Biochemist: The target is [Ribosomal protein bS18]-alanine N-acetyltransferase from Desulfocapsaceae, possibly just one domain of it, and the binder is a nanobody.
Target sequence: MFKADVAMVERIEQQTFSPWSQSSLIEELHQDRGVVFVAEEAADLCISGIDRILGWCACRFCVPEAELLKIAVHTRARRQGLAIHLLKHLEQFLVSKGVDTLFLEVRSQNQSALNLYVKSGFLQVGKRSGYYSNPEDNALIYRKKIAGNV
Starting nanobody, numbered sequentially like the target: QVQLVESGGGSVQAGGSLRLSCAASGNTSRLNAMGWFRQGPGKEREGVASIRTSDGSTYYTDSVKGRFTISQDNAKNTIYLQMNSLKPEDTAMYFCAGADIRIRRFNEETSLAYWGRGTQVTVSS

Predicted starting complex, target first:
């Protein structure tokens, strides 16, 4: 069942704060109310054999709400605004499903992700002290209204 | 949508030079890579040279290294192929190709490149 997508996503995950295991990724693909997107370059032009998946995200939704579970971009592609493009695509998909509100949880120490979410219009709405381990860290809870009168 | 238009093809004697241009138009904001491919009579299409606009990396197939140079002008959304020391085996239809970064569902079909209509290069002995 699994394709080269799994291997390329795993290589991105090794560059993140809390890498997903292959089993977690596979489990998410079987979610009825979940979606996984990848950002890719066309294989036709990939002459050098460089990985063509440059970013990915995973989300679960229970209308009218959704939760972004993961978003990550390969280090060589970060300067291209790719995470913002992934979020916009995800938001369009979620709106088409009747979602109006998107939540996420993020390590308080993950400054690059915090900057992304603020720039993308998320607002902090909560905090869970000591939620993460290895290392210990707080979870910040962010929310964005994605449908209706924005 | 991206449209690619090649120019600069023609006929030349062996040892001569040509410069191909490929201008990209339309929704080019996400266009991340461009390249040149060629197809000779009765042959499969093959990659010649490519450039990734995001980091400037280039690739050349072995048969053109040292003779061909790919370059870009990002202000004009245009790439060039300078072809020097041309040989009869370089005779082909030359195609420009381009790719944006596309977002798709996991495990769905892989994205395909945009293609120009091609420009003929003929090298006589």
């Amino acid at each position: 069942m699994f394709k080269a997508d799994v291997a390329m996503v795993e290589r991105i995950e090794q560059q993140t704060f809390s890498p997903w295991s292959q089993s977690s990724l596979i489990e998410e693909l079987h979610q009825d109310r979940g979606v996984v997107f990848v950002a890719e370059e066309a294989a036709d032009l990939c002459i050098s054999g460089i990985d063509r998946i440059l970013g990915w995200c995973a989300c679960r939704f229970c209308v009218p709400e959704a939760e972004l579970l993961k978003i990550a971009v390969h280090t060589r592609a970060r300067r291209q605004g790719l995470a913002i493009h992934l979020l916009k695509h995800l938001e369009q998909f979620l709106v088409s499903k009747g979602v109006d509100t998107l939540f996420l949880e993020v390590r308080s120490q993950n400054q690059s992700a915090l900057n992304l979410y603020v720039k993308s219009g998320f607002l902090q709405v909560g905090k869970r002290s000591g939620y993460y381990s290895n290392p210990e860290d707080n979870a910040l809870i962010y929310r964005k209204k994605i449908a209706g009168n924005v | 949508q991206v449209q690619l238009v090649e120019s600069g093809g023609g006929s030349v004697q062996a040892g001569g030079s040509l410069r191909l241009s490929c201008a990209a138009s339309g929704n080019t904001s996400r266009l991340n890579a461009m390249g040149w491919f060629r197809q000779g009579p009765g042959k499969e299409r093959e990659g010649v040279a490519s450039i990734r606009t995001s980091d400037g990396s280039t690739y050349y197939t072995d048969s053109v290294k040292g003779r061909f140079t790919i370059s870009q002008d990002n202000a004009k959304n245009t790439i060039y192929l300078q072809m020097n020391s041309l040989k009869p085996e370089d005779t082909a239809m030359y195609f420009c190709a381009g790719a944006d970064i596309r977002i798709r569902r996991f495990n769905e079909e892989t994205s395909l490149a945009y293609w120009g209509r091609g420009t003929q290069v003929t090298v006589s002995s």
Every structure, contact and effect on binding we discuss is computed by a structure prediction model, not measured.

Biochemist: The first candidate carries R30P/R102V, one swap in CDR1 and one in CDR3. Where does it stand relative to the starting design in terms of binding the target?

Structural biologist: Behind it, by prediction, so the starting design stays the current lead. In the lead, the binder's R30 lies against the target's H85 and hydrogen-bonds to it; P30 makes no lasting contact. At 102 the backbone pairing with the target's E40 survives the swap to valine. Elsewhere, the backbone hydrogen bonds from the binder's S111 to E40 and from A113 to D44 disappear. Proline cannot replace arginine's polar contact, which may be part of the cost, but the two swaps aren't separated.

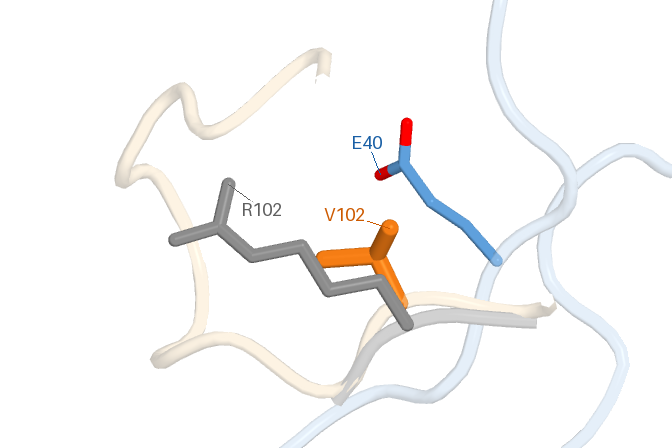
Close-up of R102V, with the old side chain in gray, the new one in orange and the target's E40 in blue. Here and below, any dashes link polar atoms that lie close in one sampled model; some don't hold up in repeat predictions, and the text doesn't count them.

Biochemist: Next is A97I/D100Y, both in CDR3. Does this pair damage binding to the target?

Structural biologist: It does; the model expects weaker binding, and the lead is unchanged. That isn't obvious from the contacts. I97 rests against the target's D44 and L45, where A97 only grazed L45. Y100 stays as marginal as D100 was, near E40, E41 and A42. The binder's F37 and Y59 even pick up contacts with D44 and S48. The one visible loss is A113's backbone hydrogen bond to D44, which may matter, though it hardly settles the question. More contact is not automatically better predicted binding.

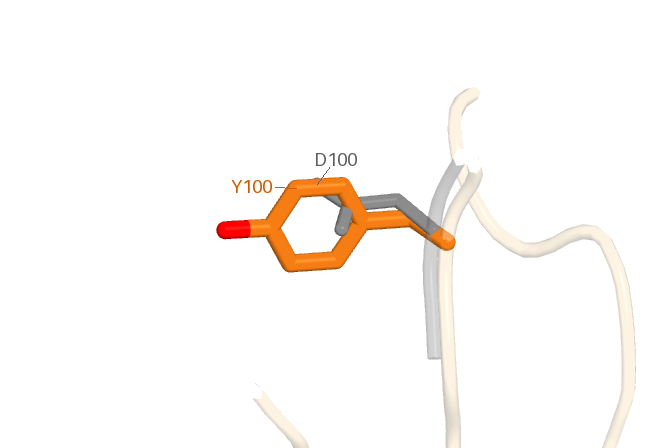
Close-up of D100Y, with the old side chain in gray and the new one in orange, and no target residue near enough to be drawn.

Biochemist: Now A33R/S50D, in CDR1 and CDR2. Do these swaps favour binding or disfavour it?

Structural biologist: They favour it in the prediction, and this candidate becomes the current lead. A33 had only a slight contact with the target's L45. R33 reaches L45 properly and forms a salt bridge with E41, despite sitting close to the like-charged R76. S50 was just within reach of I47, and D50 now lies against it. There is a trade: the binder's own R52 gives up its salt bridge with E41, and A99 lets go of L45. A positive side chain beside an acidic residue is a plausible source of the gain, but the pair was modelled together, so neither swap can claim it yet.

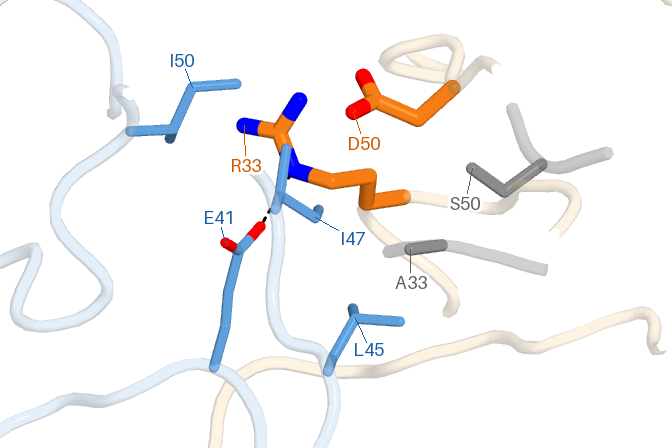
Close-up of A33R and S50D, with old side chains in gray, new ones in orange and the target's E41, L45, I47 and I50 in blue.

Biochemist: R52M/L112Y, in CDR2 and CDR3: keep or toss, binding-wise?

Structural biologist: Toss; predicted binding is far worse, and the A33R/S50D design remains the lead. The binder's R52 was sitting near the target's R76, an unfavourable pairing of like charges, yet removing that charge brings no rescue here. M52 makes only faint contact with E41. L112 was against D44, while Y112 just touches A42. Around them, S111 loses its side-chain hydrogen bond to E40 and its backbone pairing with A43, and the framework residue W115 loses its hydrogen bond to D44. The damage may come from those lost polar contacts, but which swap sets it off can't be told.

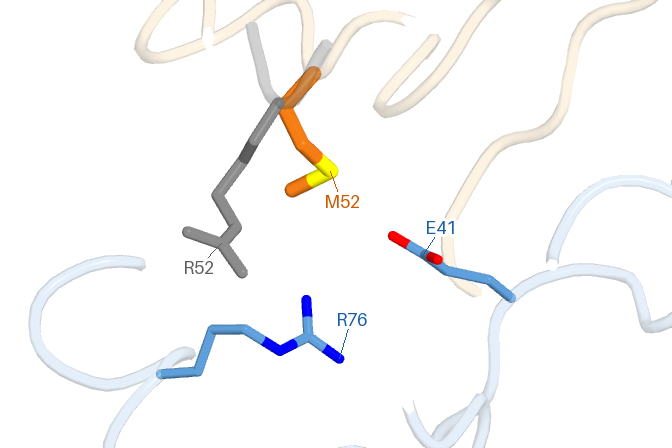
Close-up of R52M, with the old side chain in gray, the new one in orange and the target's E41 and R76 in blue.

Biochemist: F106R is a single swap, in CDR3. Is it a neutral change as far as binding goes?

Structural biologist: No, it's detrimental according to the model, so the lead stays. F106 sits among the target's D5, V9, L29, V36 and V38, and its backbone pairs with V36. R106 abandons all of that and ends up merely near M1. S111 also loses its hydrogen bonds to E40 and its pairing with A43. Some contacts appear in exchange, including a salt bridge between the binder's R52 and E41, but they don't make up for it. The likely reason is simple: a charged side chain is a poor match for a mostly hydrophobic pocket.

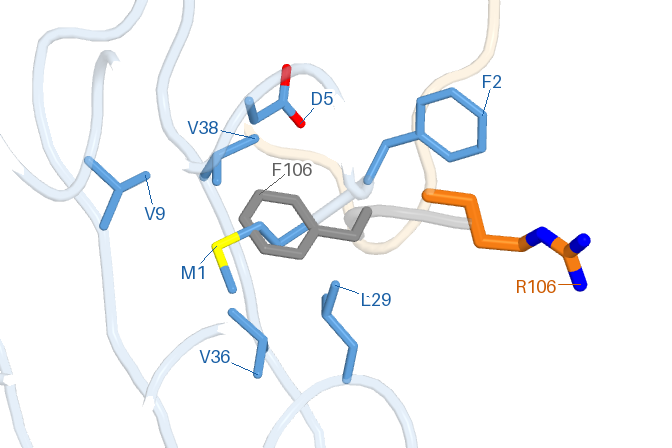
Close-up of F106R, with the old side chain in gray, the new one in orange and the target's M1, F2, D5, V9, L29, V36 and V38 in blue.

Biochemist: Then R105D/T110P, both in CDR3. Does the binder bind the target better with them?

Structural biologist: Yes, better, as predicted, and this candidate takes over as the lead. R105 lay along the target's V35, F37 and F93; D105 keeps only F37. T110 was loosely placed near E40, A43 and R52, whereas P110 sits firmly against A43 and the target's R52. N107 gains a side-chain hydrogen bond to the backbone of L29, and S111 fits more closely against E40. So one position loses contact and the other gains it. The closer fit at 110 may help, but the contacts don't show how the credit divides.

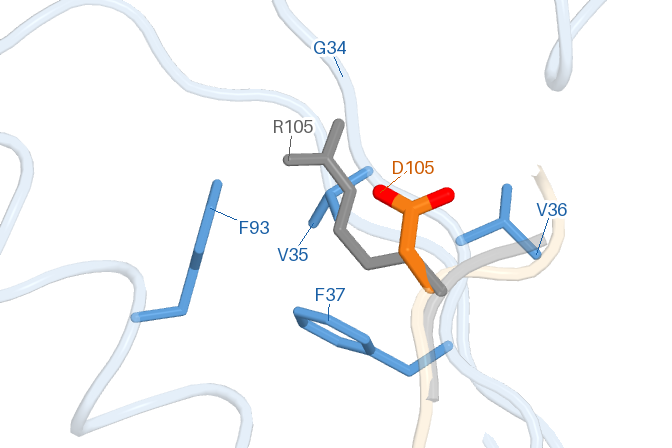
Close-up of R105D, with the old side chain in gray, the new one in orange and the target's G34, V35, V36, F37 and F93 in blue.

Biochemist: Back to CDR2 with D50E. Where does that variant stand relative to the current lead?

Structural biologist: Level with it, by prediction, so the lead is kept as it is. D50 rests on the target's I47. E50 does too, and its side chain adds a hydrogen bond to I47's backbone, while A113 comes into contact with L45. The extra bond brings no predicted gain. Both residues are acidic, which probably explains why the change is so mild.

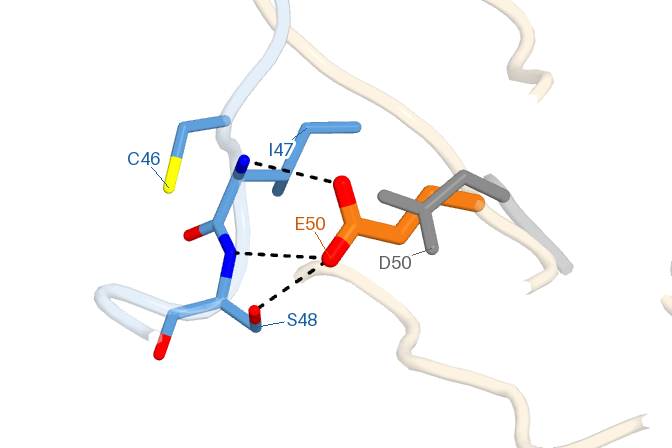
Close-up of D50E, with the old side chain in gray, the new one in orange and the target's C46, I47 and S48 in blue.

Biochemist: I103K/P110D changes two CDR3 positions. Assess whether it damages binding to the target.

Structural biologist: It does, severely, in the model's estimate, and the lead stands. I103 nestles among the target's F37, A39, H85, L86 and H89, and P110 touches A43 and R52. With both replaced, the model can't place the binder with confidence, so the new contacts shouldn't be read at all. A charged lysine suits the greasy part of that 103 site badly, which is a reasonable suspicion, but P110D is in the same candidate and may share the blame.

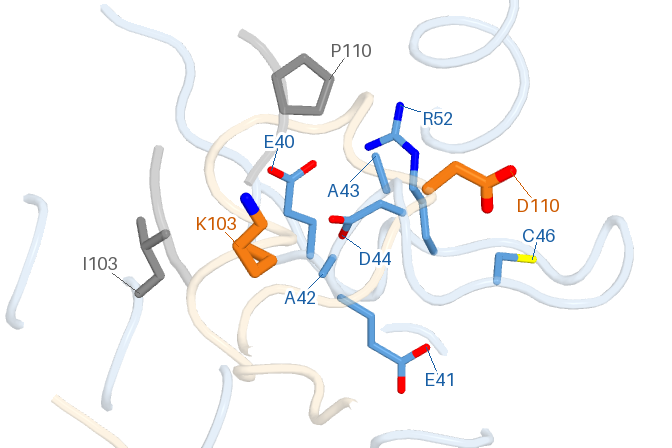
Close-up of I103K and P110D, the variant laid onto the earlier design's pose, with old side chains in gray, new ones in orange and the target's E40, E41, A42, A43, D44, C46 and R52 in blue.

Biochemist: N32R/I103P pairs a CDR1 swap with another at 103. Does it favour binding or disfavour it?

Structural biologist: It disfavours it, on the computed ranking, so nothing is carried forward. N32 hydrogen-bonds to the target's E41; R32 instead uses its side chain to hydrogen-bond to the backbone of Q80. At 103, proline keeps H85 and H89 but loses F37, A39 and L86. The binder's I101 gains E41, and Y59 loses S48. The smaller hydrophobic contact at 103 is a likely contributor, although R32 can't be cleared.

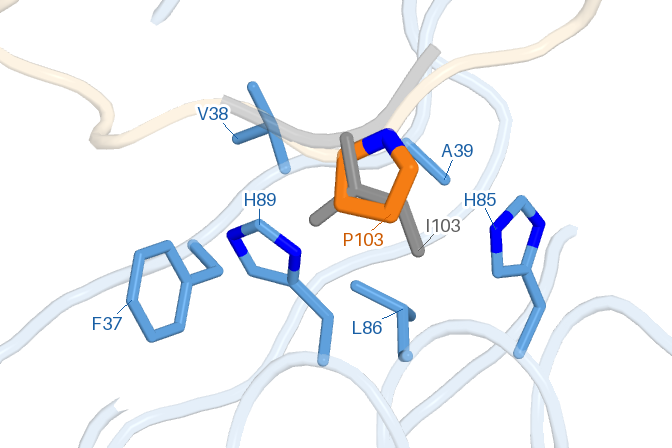
Close-up of I103P, with the old side chain in gray, the new one in orange and the target's F37, V38, A39, H85, L86 and H89 in blue.

Biochemist: F106L, alone in CDR3: keep or toss?

Structural biologist: Either. Predicted binding is about the same, and the lead keeps its phenylalanine. L106 still reaches the target's D5, L29, V36 and V38, and its backbone still pairs with V36; only V6 and V9 drop away. Leucine is also hydrophobic, so the pocket probably accepts it for that reason, in contrast to the arginine tried earlier.

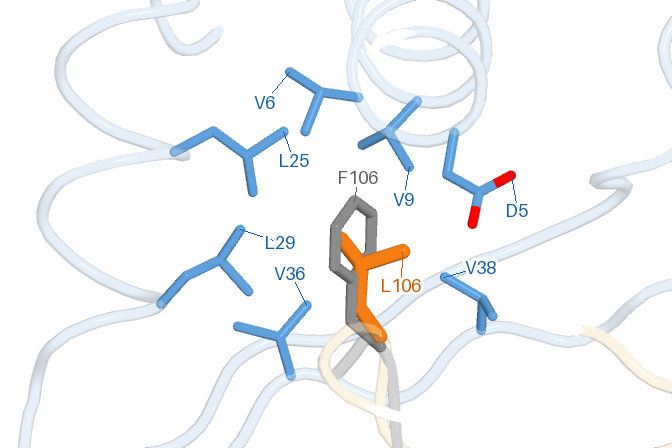
Close-up of F106L, with the old side chain in gray, the new one in orange and the target's D5, V6, V9, L25, L29, V36 and V38 in blue.

Biochemist: Is Y59W, in CDR2, a neutral change as far as binding goes?

Structural biologist: Yes, neutral by prediction, and the lead is unchanged. Y59 touches the target's I47 and S48, and W59 holds on to I47 only. Both side chains are large and aromatic, so either can probably cover I47, and the contact with S48 seems to add little.

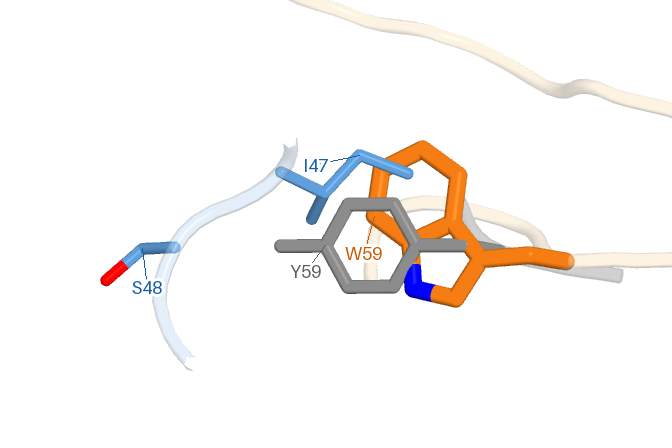
Close-up of Y59W, with the old side chain in gray, the new one in orange and the target's I47 and S48 in blue.

Biochemist: D50I/F106Y revisits two positions, one in CDR2 and one in CDR3. Does the binder do better with it?

Structural biologist: No, worse, the model predicts, and the lead holds. I50 still sits on the target's I47. Y106 keeps L29, V36 and the backbone pairing with V36, and gains M1 plus a side-chain hydrogen bond to F2's backbone, but it gives up D5, V6, V9 and V38. Meanwhile N32 loses its hydrogen bond to E41, R33 loses L45, and the binder's F37 loses I47. Tyrosine's polar hydroxyl may be less at home in that pocket, yet D50I could equally be involved.

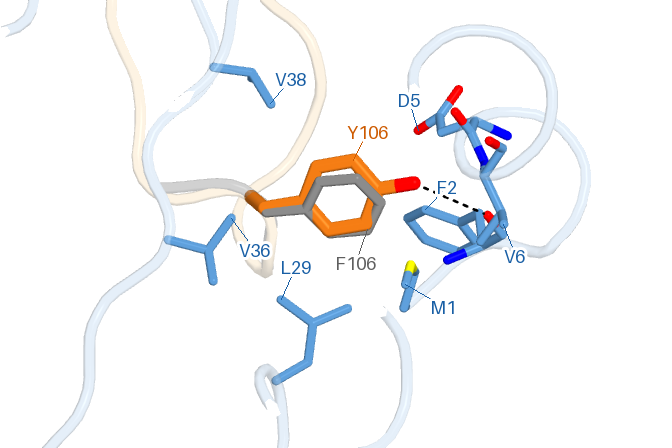
Close-up of F106Y, with the old side chain in gray, the new one in orange and the target's M1, F2, D5, V6, L29, V36 and V38 in blue.

Biochemist: N107S/S111T makes two small swaps in CDR3. Where does it stand relative to the current lead?

Structural biologist: Level, in the predicted ranking, so the lead stays put. N107's side chain hydrogen-bonds to the backbone of the target's L29, and S107 loses that contact. T111 reproduces everything S111 does: hydrogen bonds to E40 from both backbone and side chain, close contact with E40, and backbone pairing with A43. Threonine, like serine, carries a hydroxyl, which probably explains the match. The bond from N107 looks dispensable, at least in this pairing.

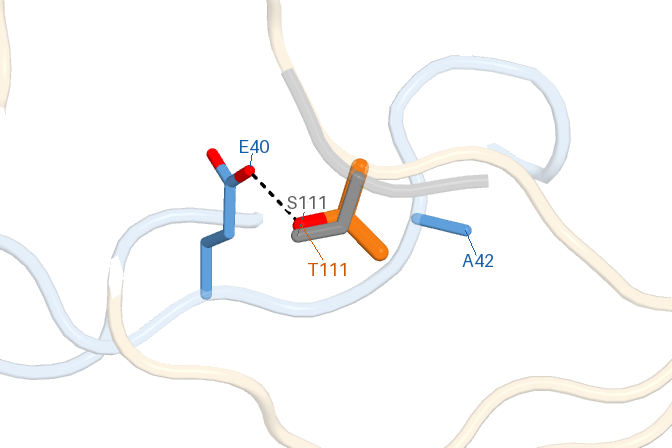
Close-up of S111T, with the old side chain in gray, the new one in orange and the target's E40 and A42 in blue.

Biochemist: Now N32Y by itself, in CDR1. Does it damage binding to the target?

Structural biologist: It doesn't; predicted binding improves, and this candidate becomes the lead. N32 offered one hydrogen bond to the target's E41. Y32 lies against E41 and L54 and hydrogen-bonds to Q80. A large aromatic side chain with a hydroxyl can make hydrophobic and polar contacts at once, which is the likely advantage. As a single swap, it earns the gain on its own.

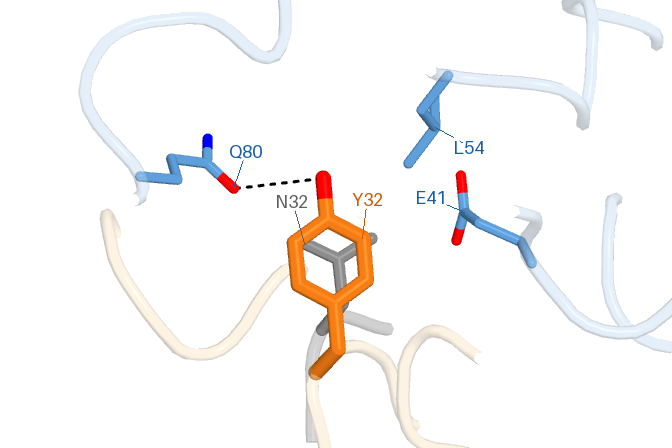
Close-up of N32Y, with the old side chain in gray, the new one in orange and the target's E41, L54 and Q80 in blue.

Biochemist: R104G/S111D, both in CDR3: favourable or unfavourable?

Structural biologist: Unfavourable, and by a large margin in the prediction; the N32Y design remains the lead. R104 forms salt bridges with the target's D5 and E40 and pairs backbone to backbone with V38, though it also sits near the like-charged R52 of the target. S111 is tied to E40 and A43. With both changed, the model no longer settles on a trustworthy pose. Glycine removes a positive charge facing two acids, and aspartate puts a negative one by E40. Either could plausibly hurt, and this candidate can't say which does.

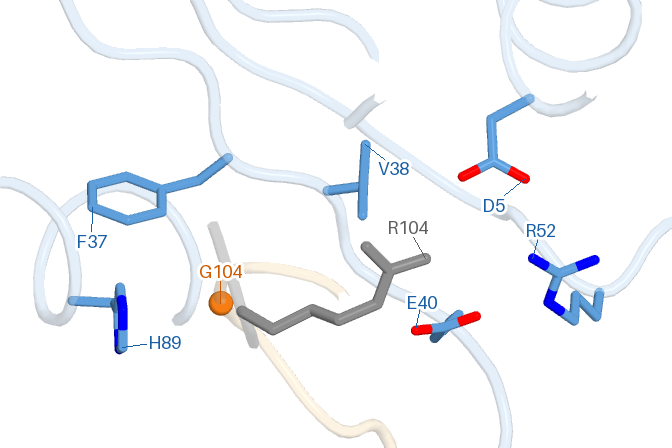
Close-up of R104G, with the old side chain in gray, the new one in orange and the target's D5, F37, V38, E40, R52 and H89 in blue.

Biochemist: S111V tests 111 alone. Keep or toss?

Structural biologist: Toss; binding is predicted to be far worse, and the lead stays. Much survives: V111 keeps its backbone hydrogen bond to the target's E40, its contact with that residue and its pairing with A43. What goes is the side-chain hydrogen bond to E40, and R33 also loses some contact with E41. Valine has no hydroxyl, whereas serine and threonine do, so that one bond probably matters a great deal.

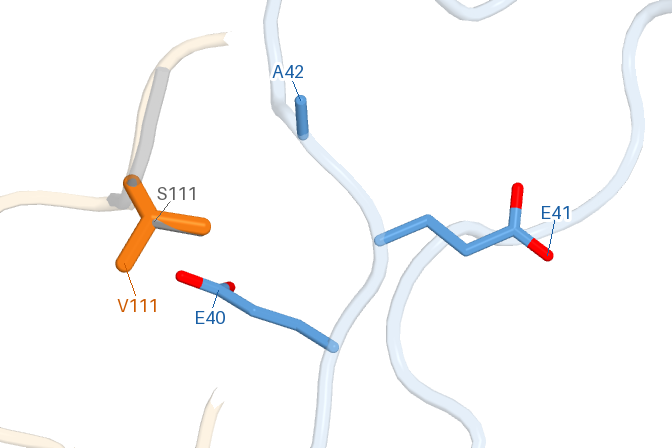
Close-up of S111V, with the old side chain in gray, the new one in orange and the target's E40, E41 and A42 in blue.

Biochemist: And R104M, also alone. Is it neutral for binding?

Structural biologist: No, it's strongly detrimental by the model's reckoning, and the lead is unchanged. The arginine's salt bridges with the target's D5 and E40 need a positive charge, and methionine has none. The predicted pose becomes unreliable, so there are no new contacts to interpret. The loss of charge is the likeliest reason, and here no second swap confuses matters.

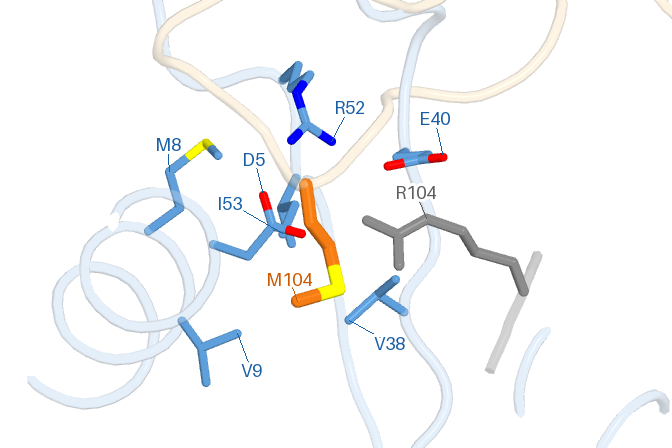
Close-up of R104M, the variant laid onto the earlier design's pose, with the old side chain in gray, the new one in orange and the target's D5, M8, V9, V38, E40, R52 and I53 in blue.

Biochemist: Finally R33I, in CDR1. Does the binder bind the target better with it?

Structural biologist: No, worse, as modelled, so the lead is retained. R33 holds a salt bridge with the target's E41 and lies against E41 and L45; I33 only skims them. The binder's R52 takes up a salt bridge with E41 in its place, but that doesn't restore the predicted binding. Isoleucine can't offer a charge to E41, which is probably the weakness.

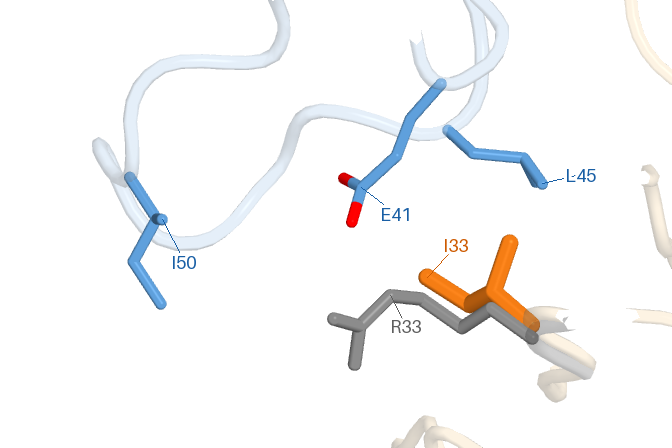
Close-up of R33I, with the old side chain in gray, the new one in orange and the target's E41, L45 and I50 in blue.

Biochemist: So which design finishes best, and how does it compare with the start?

Structural biologist: The N32Y candidate, which also carries A33R, S50D, R105D and T110P. It is predicted to bind far better than the starting design, and the model is confident of its pose. Whether it really binds is unknown.
Final nanobody: QVQLVESGGGSVQAGGSLRLSCAASGNTSRLYRMGWFRQGPGKEREGVADIRTSDGSTYYTDSVKGRFTISQDNAKNTIYLQMNSLKPEDTAMYFCAGADIRIRDFNEEPSLAYWGRGTQVTVSS

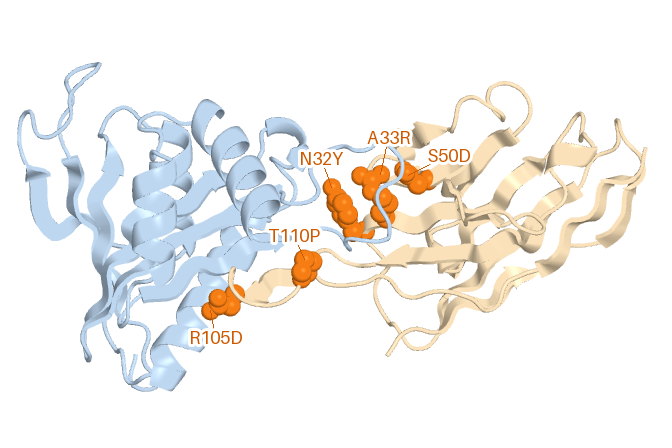
The whole final complex, with the target in pale blue, the binder in pale orange and the side chains that differ from the start shown as orange spheres.

Biochemist: What does this target want from a binder, then?

Structural biologist: The predictions favour a CDR3 that pairs along the target's strand, with the backbones of 102, 104 and 106 meeting E40, V38 and V36. Position 104 wants arginine for D5 and E40; losing its charge is very costly. Position 111 wants a small side chain with a hydroxyl for E40: serine and threonine both serve, valine does not. Position 106 wants a hydrophobic side chain, phenylalanine or leucine, and not arginine; tyrosine is doubtful, having been tried only alongside D50I. Isoleucine is the best choice seen at 103, though lysine and proline there each came with a second swap.

Biochemist: And outside CDR3?

Structural biologist: In CDR1, the predictions favour tyrosine at 32, reaching E41, L54 and Q80, and arginine at 33 for E41. In CDR2, position 50 accepts either acid, and 59 accepts tyrosine or tryptophan over I47. Aspartate at 105 and proline at 110 belong to the best design, but their separate worth is untested. The same doubt covers R30P, R102V, A97I, D100Y, R52M and L112Y, which fared badly only in pairs. Above all, avoid stripping the positive charge that faces D5 and E40, removing the hydroxyl at 111, or putting a charge into the pocket around L29 and V36. And don't simply count contacts: some candidates gain them and are still predicted to bind no better, or worse.